# Designing a nanobody against a HicB-like antitoxin

The target was the HicB-like antitoxin of toxin-antitoxin system domain-containing protein.

Target sequence: MRYQVKLKKTEEGYAVWCPTWPGCWSQGDTEEEALENIKDAIQAYLETLEELNQDAESYYVEVG

Starting nanobody, numbered sequentially: QVQLVESGGGLVQAGGSLRLSCAASGNILANKIYGWYRQTPGSQRELVATIQYFAVIGAGNTNYVDSVKGRFTISGDNAKNTVYLQMSSLKPEDTAVYYCNLKVFDIETITLSSYWGQGTQVTVSS

Computed backbone of the complex, before any changes:
């Protein structure tokens, strides 16, 4: 599965986030480390989101 | 302004256990990662474990360095801004100063902030 991420160098290291998933982010001391770390964050984020939504019914709509 | 206060360090025999605590205070953003790091003299500070709380969806995601997997557990009470490191089956190579770290990310300003505690000494005797 492929996800778009954004990356920014800061004084505190590299910040990386997934624009599609609000609050899904990570960081690293290098660009390579940050990009590796966001993979784990994305997986955990989506697993957590699935757990939060377990008790609601699923419906499907088309947009556009 | 954010402050981190570690506690729970000390001297313990090999095979023993310790529980470290880190209490964070101040204006703490919901998008945050707490980390425990450790450092020995002459070495760089190394990551031990993290727990990440995602804004909006809340639940913590944990990660560990291989050398502590199965022996250390990071956990937290997010409502109290407190995290813990339960250390079990301690070995002499776990001897280090342990630091609590908090990183927060503000998606609106694209700003990463990082805060450190003063450290707590853990000494594991053989």
């Amino acid at each position: 599965m492929r996800y778009q991420v954004k990356l920014k160098k800061t004084e505190e290291g590299y910040a990386v986030w997934c624009p599609t998933w609000p609050g899904c982010w990570s960081q690293g001391d290098t660009e390579e480390e940050a990009l590796e770390n966001i993979k784990d964050a994305i997986q955990a984020y989506l697993e957590t989101l699935e757990e939060l939504n377990q008790d609601a019914e699923s419906y499907y709509v088309e947009v556009g | 302004q954010v402050q981190l206060v570690e506690s729970g360090g000390g001297l313990v025999q090999a095979g023993g256990s310790l529980r470290l605590s880190c209490a964070a205070s101040g204006n703490i953003l919901a998008n945050k990662i707490y980390g425990w790091y450790r450092q020995t003299p002459g070495s760089q500070r190394e990551l031990v474990a993290t727990i990440q709380y995602f804004a909006v969806i809340g639940a913590g995601n944990t990660n560990y360095v291989d050398s502590v997997k199965g022996r250390f557990t990071i956990s937290g009470d997010n409502a109290k801004n407190t995290v813990y490191l339960q250390m079990s089956s301690l070995k002499p190579e776990d001897t280090a100063v342990y630091y609590c770290n908090l990183k927060v990310f503000d998606i609106e300003t694209i700003t990463l902030s990082s805060y450190w505690g003063q450290g707590t000494q853990v000494t594991v005797s053989s």

Nothing was measured in the laboratory; all structures and effects on binding were computed predictions.

## Around target Trp25

Round 1 changed the binder's Asn31 to Gln, Gln52 to Asp and Leu112 to Ile, and predicted affinity decreased. All the original residues had touched target Trp25, with Leu112 also meeting target Glu12 and Ala15. The variant could not be placed reliably on the target, which left the cause open.

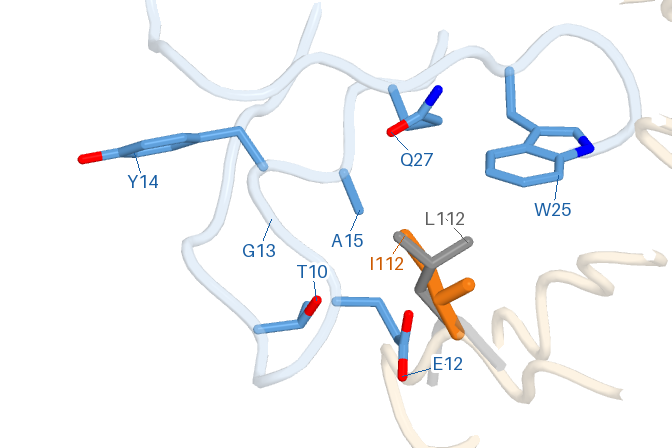
Leu112 to Ile near target Glu12, Ala15 and Trp25, with the old side chain gray, the new one orange and target residues blue. Dashes in these pictures mark polar contacts in a single prediction; only those that persist from model to model count as bonds in the text.

In round 2, Ile33 to Asn with Phe105 to Trp scored level with the parent sequence, which was kept. Binder Asn33 reached target Gln27 as well as Trp25. Trp105 preserved the packing on target Ala15, Trp17 and Trp25 and added a hydrogen bond to the target backbone at Pro22, suggesting that a larger ring could fit.

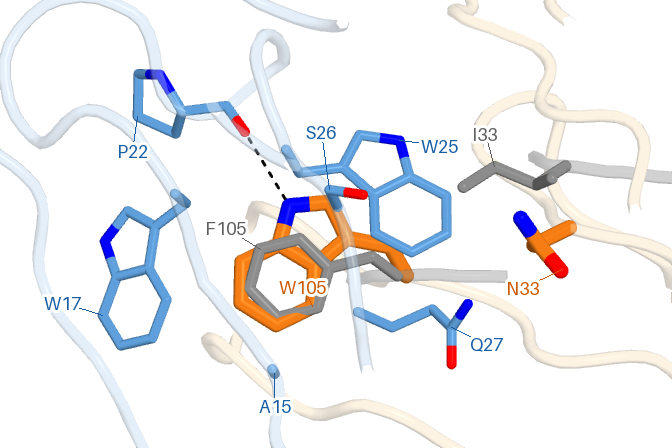
Phe105 to Trp and Ile33 to Asn, with target Trp17, Pro22, Trp25 and Gln27.

## CDR2 and the target helix

Round 3 combined Phe54 to Val, Ile57 to Phe and Phe105 to Val, and came out behind in the prediction. In the parent sequence, Phe54 and Ile57 lay along the target helix from Ala41 to Leu52. Removing aromatic rings may have cost nonpolar packing, but there was no dependable model of the new complex to check.

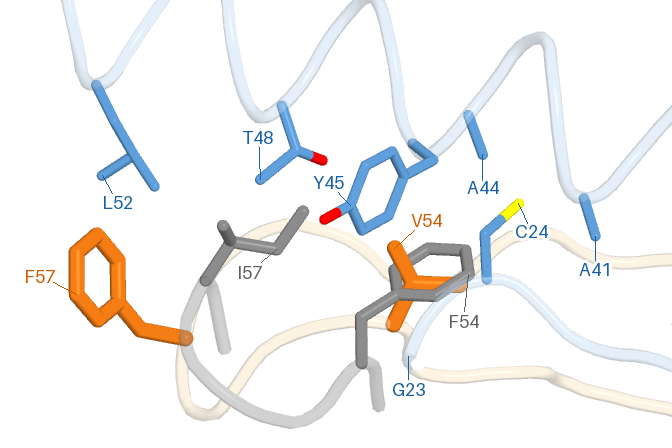
Phe54 to Val and Ile57 to Phe beside target Ala41, Ala44, Tyr45 and Thr48.

Phe54 to Tyr, alone in round 4, left predicted affinity about unchanged and was not retained. The ring still rested on target Ala44 and Tyr45, and gained a hydrogen bond to the backbone of target Ala41. Binder Ile57 lost touch with target Tyr45 and Thr48, perhaps offsetting that gain.

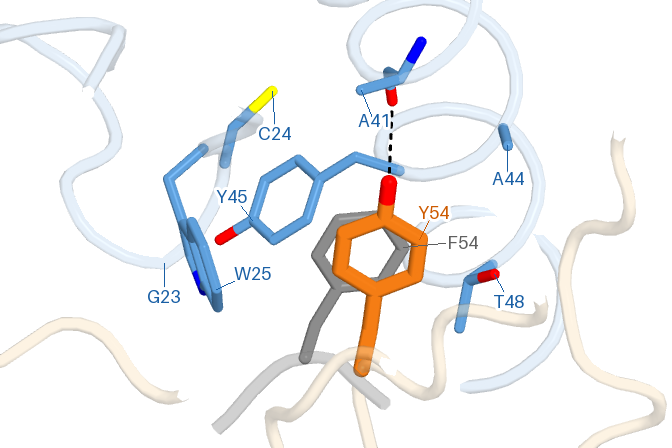
Phe54 to Tyr, with target Ala41, Ala44 and Tyr45.

Round 5 changed Val56 to Tyr, and predicted affinity increased, giving a new parent sequence. Neither side chain touched the target consistently. Binder Ile107 gained packing on target Pro22, but the contacts offered no direct explanation.

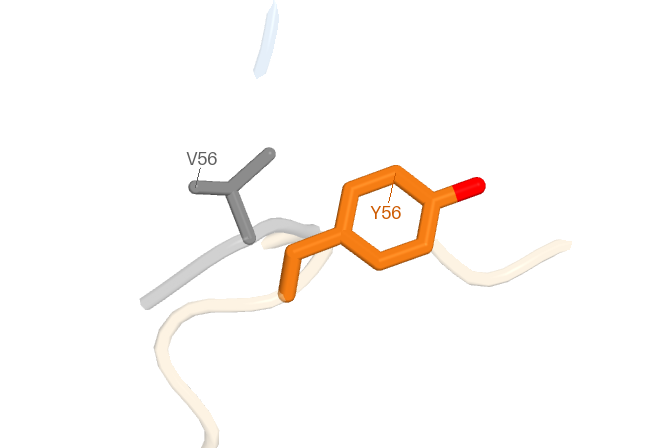
Val56 to Tyr, with no target residue near enough to draw.

## The target segment from Pro22 to Asp29

Round 6 brought together Ile33 to Ser, Gln52 to Asn and Tyr56 to Leu. The set was computed to be favorable and was carried forward. Binder Ser33 kept the contact with target Trp25 and added a hydrogen bond to target Gln27, Asn52 preserved the bond to the Trp25 backbone, and Leu56 met target Pro22. Binder Tyr37 and the Tyr53 backbone also formed hydrogen bonds to target Asp29 and Trp25, respectively. Shorter side chains may have allowed a closer fit, although no single replacement could be credited.

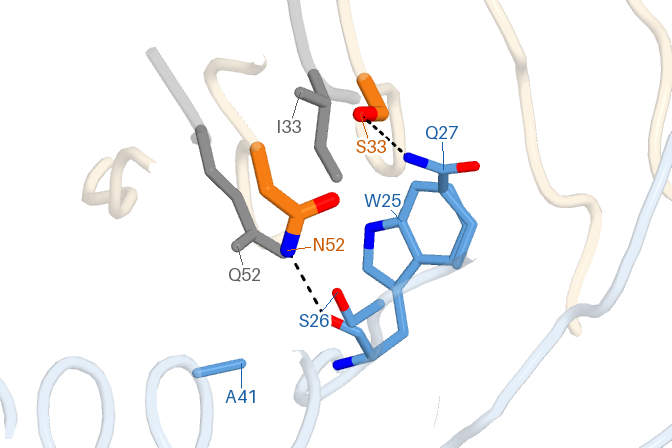
Ile33 to Ser and Gln52 to Asn beside target Trp25, Ser26 and Gln27.

With Asn31 to Met in round 7, the design scored above the parent sequence and replaced it. Where Asn31 had touched target Trp25, the longer, nonpolar methionine covered Gly23 too. A hydrogen bond also appeared between the backbones of binder Ala55 and target Gly23. These gains apparently outweighed lost hydrogen bonds to target Lys8 and Asp40.

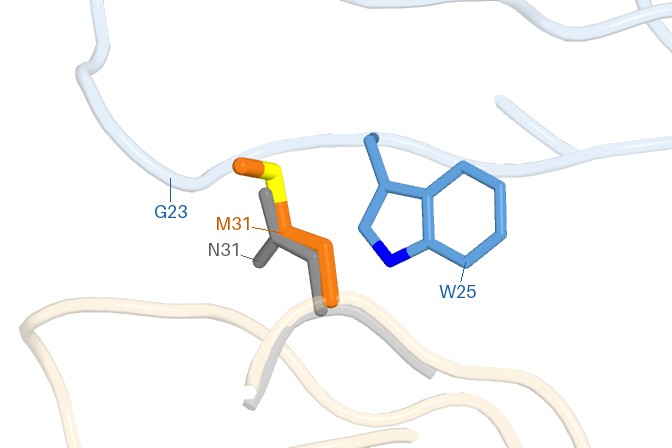
Asn31 to Met, with target Gly23 and Trp25.

## CDR3 and its neighboring loops

Round 8, Phe105 to Tyr with Ile107 to Asn, was computed to be unfavorable. Both original binder residues had leaned on target Trp17, and neither successor did so steadily, though Tyr105 kept target Ala15 and Trp25. The more polar pair probably covered this aromatic surface less well.

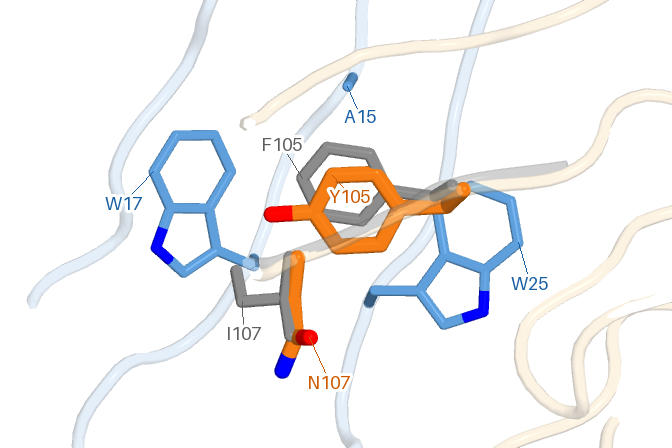
Phe105 to Tyr and Ile107 to Asn near target Ala15, Trp17 and Trp25.

Round 9 changed Met31 to Asp, Ile57 to Phe and Lys103 to Arg, and predicted affinity decreased sharply. Phe57 retained the helix contacts, while Arg103 kept the salt bridge to target Asp29 and added hydrogen bonds. However, target Gly23 lost both its packing with binder position 31 and its bond to Ala55. Putting a charge in place of methionine was a plausible cause, though it was not isolated.

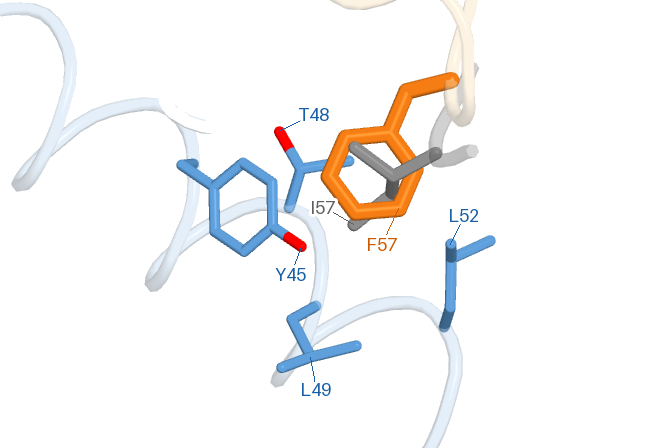
Ile57 to Phe against target Tyr45, Thr48, Leu49 and Leu52.

In round 10, Thr50 to Arg with Leu56 to Arg scored below the parent sequence. Binder Thr50 had only grazed target Gln27, whereas Arg50 lay against it and formed a salt bridge with target Glu33. Arg56 gave up the contact with target Pro22. Charged groups must shed water to pair, so the new bridge may have been worth little.

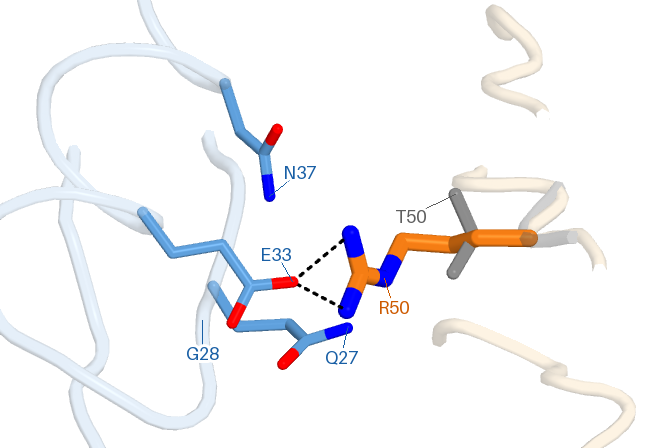
Thr50 to Arg, with target Gln27 and Glu33.

## CDR1 and CDR2 across the target surface

Round 11 changed Ala30 to Asp and Leu56 to Tyr. The pair came out ahead in the prediction and entered the parent sequence. Binder Tyr56 spanned target Pro22 and Gly23, where leucine had reached only Pro22, while position 30 made no lasting contact before or after. Broader coverage of the target loop may have helped, but a contribution from Asp30 could not be excluded.

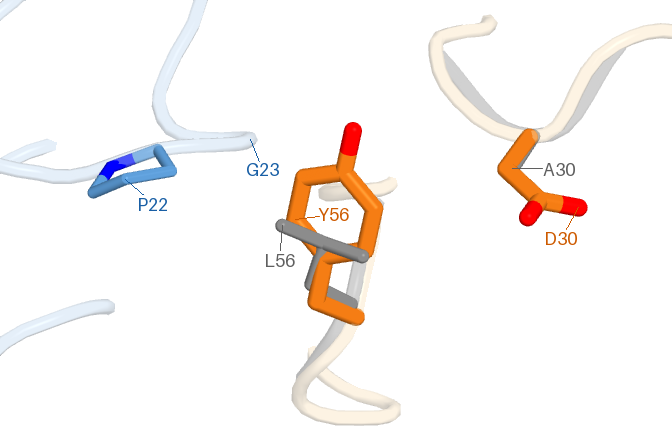
Leu56 to Tyr and Ala30 to Asp, with target Pro22 and Gly23.

Met31 to Asp with Ser33 to Arg, in round 12, was computed to be strongly unfavorable. Both original residues had rested on target Trp25, and the variant yielded no trustworthy binding arrangement. As in round 9, charge beside that ring may have been poorly tolerated.

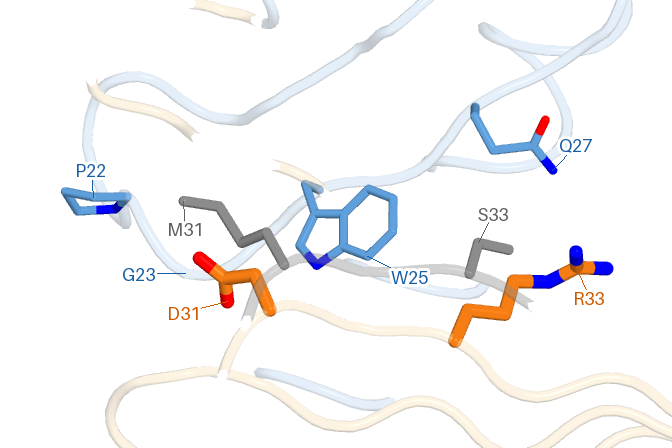
Ser33 to Arg and Met31 to Asp near target Gly23, Trp25 and Gln27.

Round 13, Ser33 to Thr, made no appreciable difference to predicted affinity, so serine stayed. Both small hydroxyl residues touched target Trp25 and Gln27, suggesting room for an extra methyl group but little benefit from it.

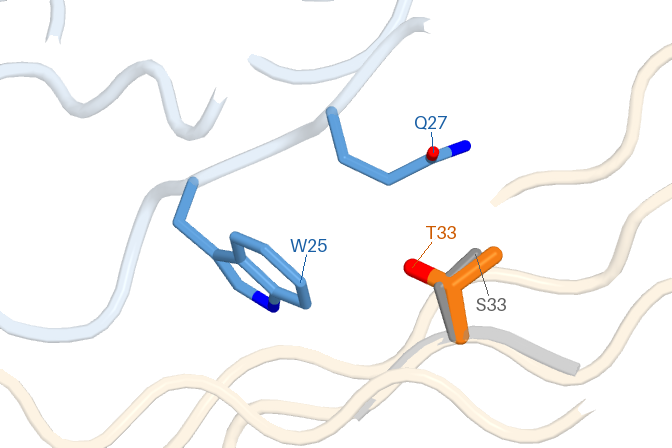
Ser33 to Thr beside target Trp25 and Gln27.

Round 14 paired Thr50 to Arg with Phe54 to Trp and scored far below the parent sequence. Arg50 again bridged to target Glu33, and Trp54 retained target Ala41, Ala44 and Tyr45, while binder Ala59 lost target Thr48. The added bulk may have disturbed the fit of CDR2, but the contacts did not explain so large a decrease.

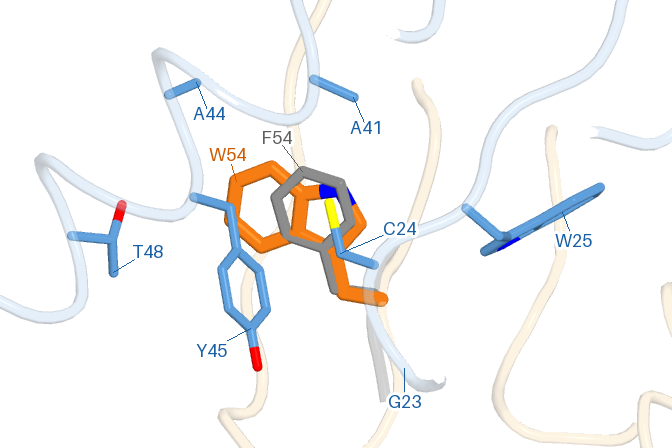
Phe54 to Trp, with target Ala41, Ala44, Tyr45 and Thr48.

## CDR3 on the target strands

When round 15 changed only Phe105 to Ile, predicted affinity decreased greatly. The binder's phenyl ring had spanned target Ala15, Trp17 and Trp25, whereas isoleucine reached only Trp25. Being hydrophobic was apparently insufficient without the breadth of a ring.

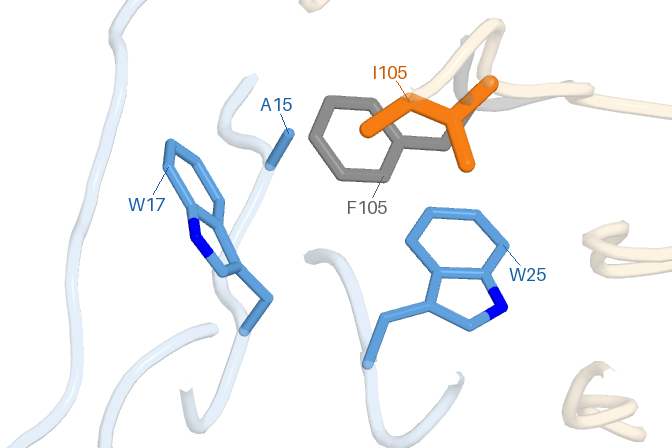
Phe105 to Ile among target Ala15, Trp17 and Trp25.

Ile110 to Thr came out about even in the prediction in round 16 and was not adopted. Threonine preserved the packing on target Lys8 and Trp17 and added hydrogen bonding to Lys8. Such bonds compete with water, which may explain the lack of gain.

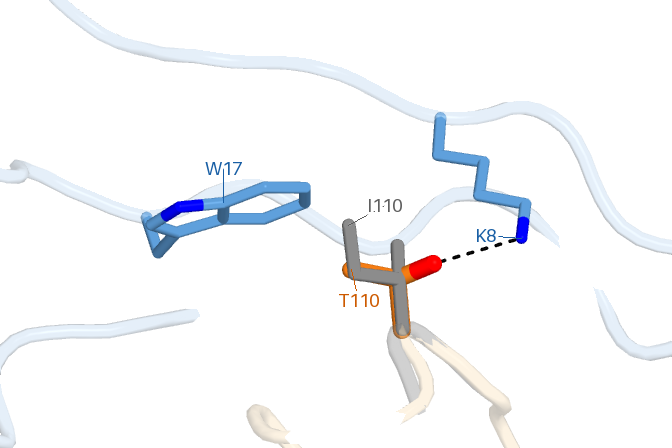
Ile110 to Thr beside target Lys8 and Trp17.

Round 17 combined Lys103 to Val with Phe105 to Tyr and came out far behind in the prediction. Valine lost the salt bridge to target Asp29 and merely brushed target Trp25 and Gln27. Tyr105 again failed to reach target Trp17, as did binder Ile107. Either replacement could have driven the decrease.

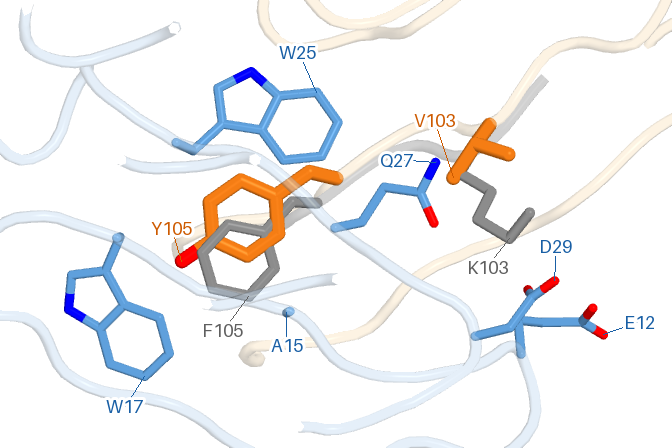
Phe105 to Tyr and Lys103 to Val, with target Trp17, Trp25, Gln27 and Asp29.

## Between the target's Trp25 strand and helix

In round 18, Ser33 to Tyr with Tyr56 to Leu was computed to be unfavorable. Tyr33 still touched target Trp25 and Gln27, but Leu56 kept target Pro22 without Gly23. Crowding at binder position 33 and reduced coverage at 56 were both possible reasons.

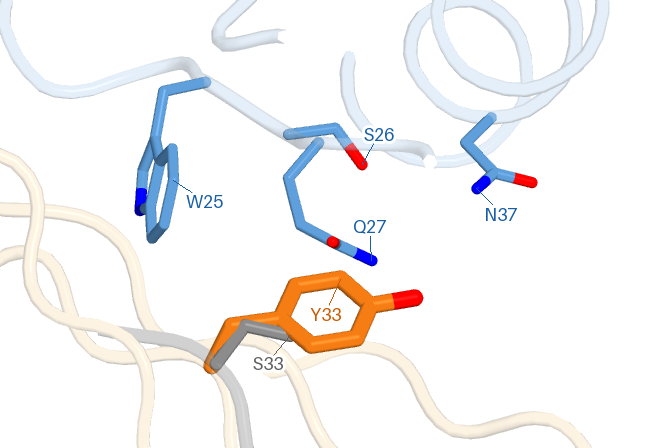
Ser33 to Tyr near target Trp25, Gln27 and Asn37.

Round 19 changed Phe54 to Ser, and predicted affinity decreased steeply. Serine formed hydrogen bonds to the target backbone at Gly23 and Trp25 and still touched target Tyr45, but no longer Ala41 or Ala44. Binder Tyr56 and Ala59 lost their packing as well. The polar bonds seemingly could not make up for the ring.

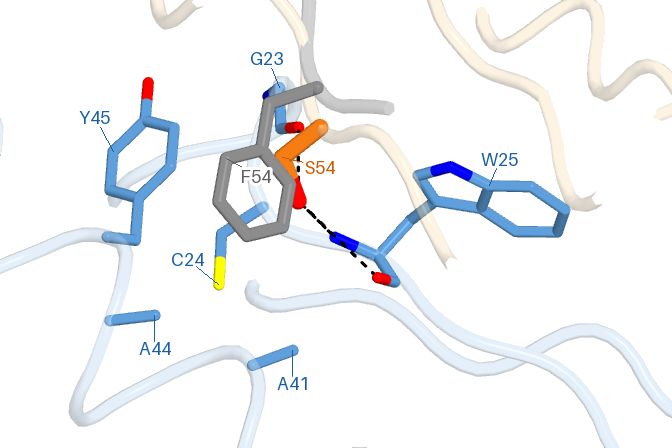
Phe54 to Ser, with target Gly23, Trp25, Ala41, Ala44 and Tyr45.

## The whole interface

The best design came from round 11 and scored far above the start in the prediction. It carried Ala30 to Asp, Asn31 to Met, Ile33 to Ser, Gln52 to Asn and Val56 to Tyr, and its interface was modelled with confidence.

Final sequence: QVQLVESGGGLVQAGGSLRLSCAASGNILDMKSYGWYRQTPGSQRELVATINYFAYIGAGNTNYVDSVKGRFTISGDNAKNTVYLQMSSLKPEDTAVYYCNLKVFDIETITLSSYWGQGTQVTVSS

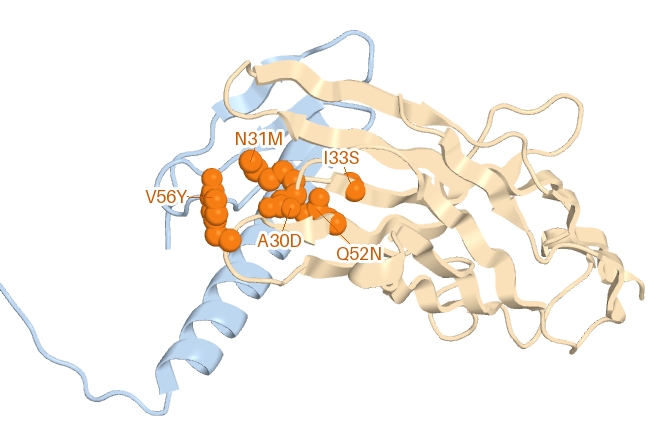
The final complex, with the target pale blue, the binder pale orange and side chains that differ from the start as orange spheres.

The predictions favored aromatic rings at binder position 54, against the target helix, and at 105, across target Ala15, Trp17 and Trp25. Phenylalanine served at both; Tyr54 was tolerated, as was Trp105 alongside another replacement. Near target Gly23 and Trp25, they favored methionine at 31. Evidence from combined replacements also pointed to a small residue at 33, Asn52, Tyr56 over target Pro22 and Gly23, nonpolar Ile107, and Lys103 paired with target Asp29.

They disfavored losing either ring and, always in combinations, aspartate at 31, arginine at 50, arginine or tyrosine at 33, and tyrosine at 105. Extra hydrogen bonds and salt bridges were no reliable route to higher predicted affinity, particularly when nonpolar packing was lost in exchange.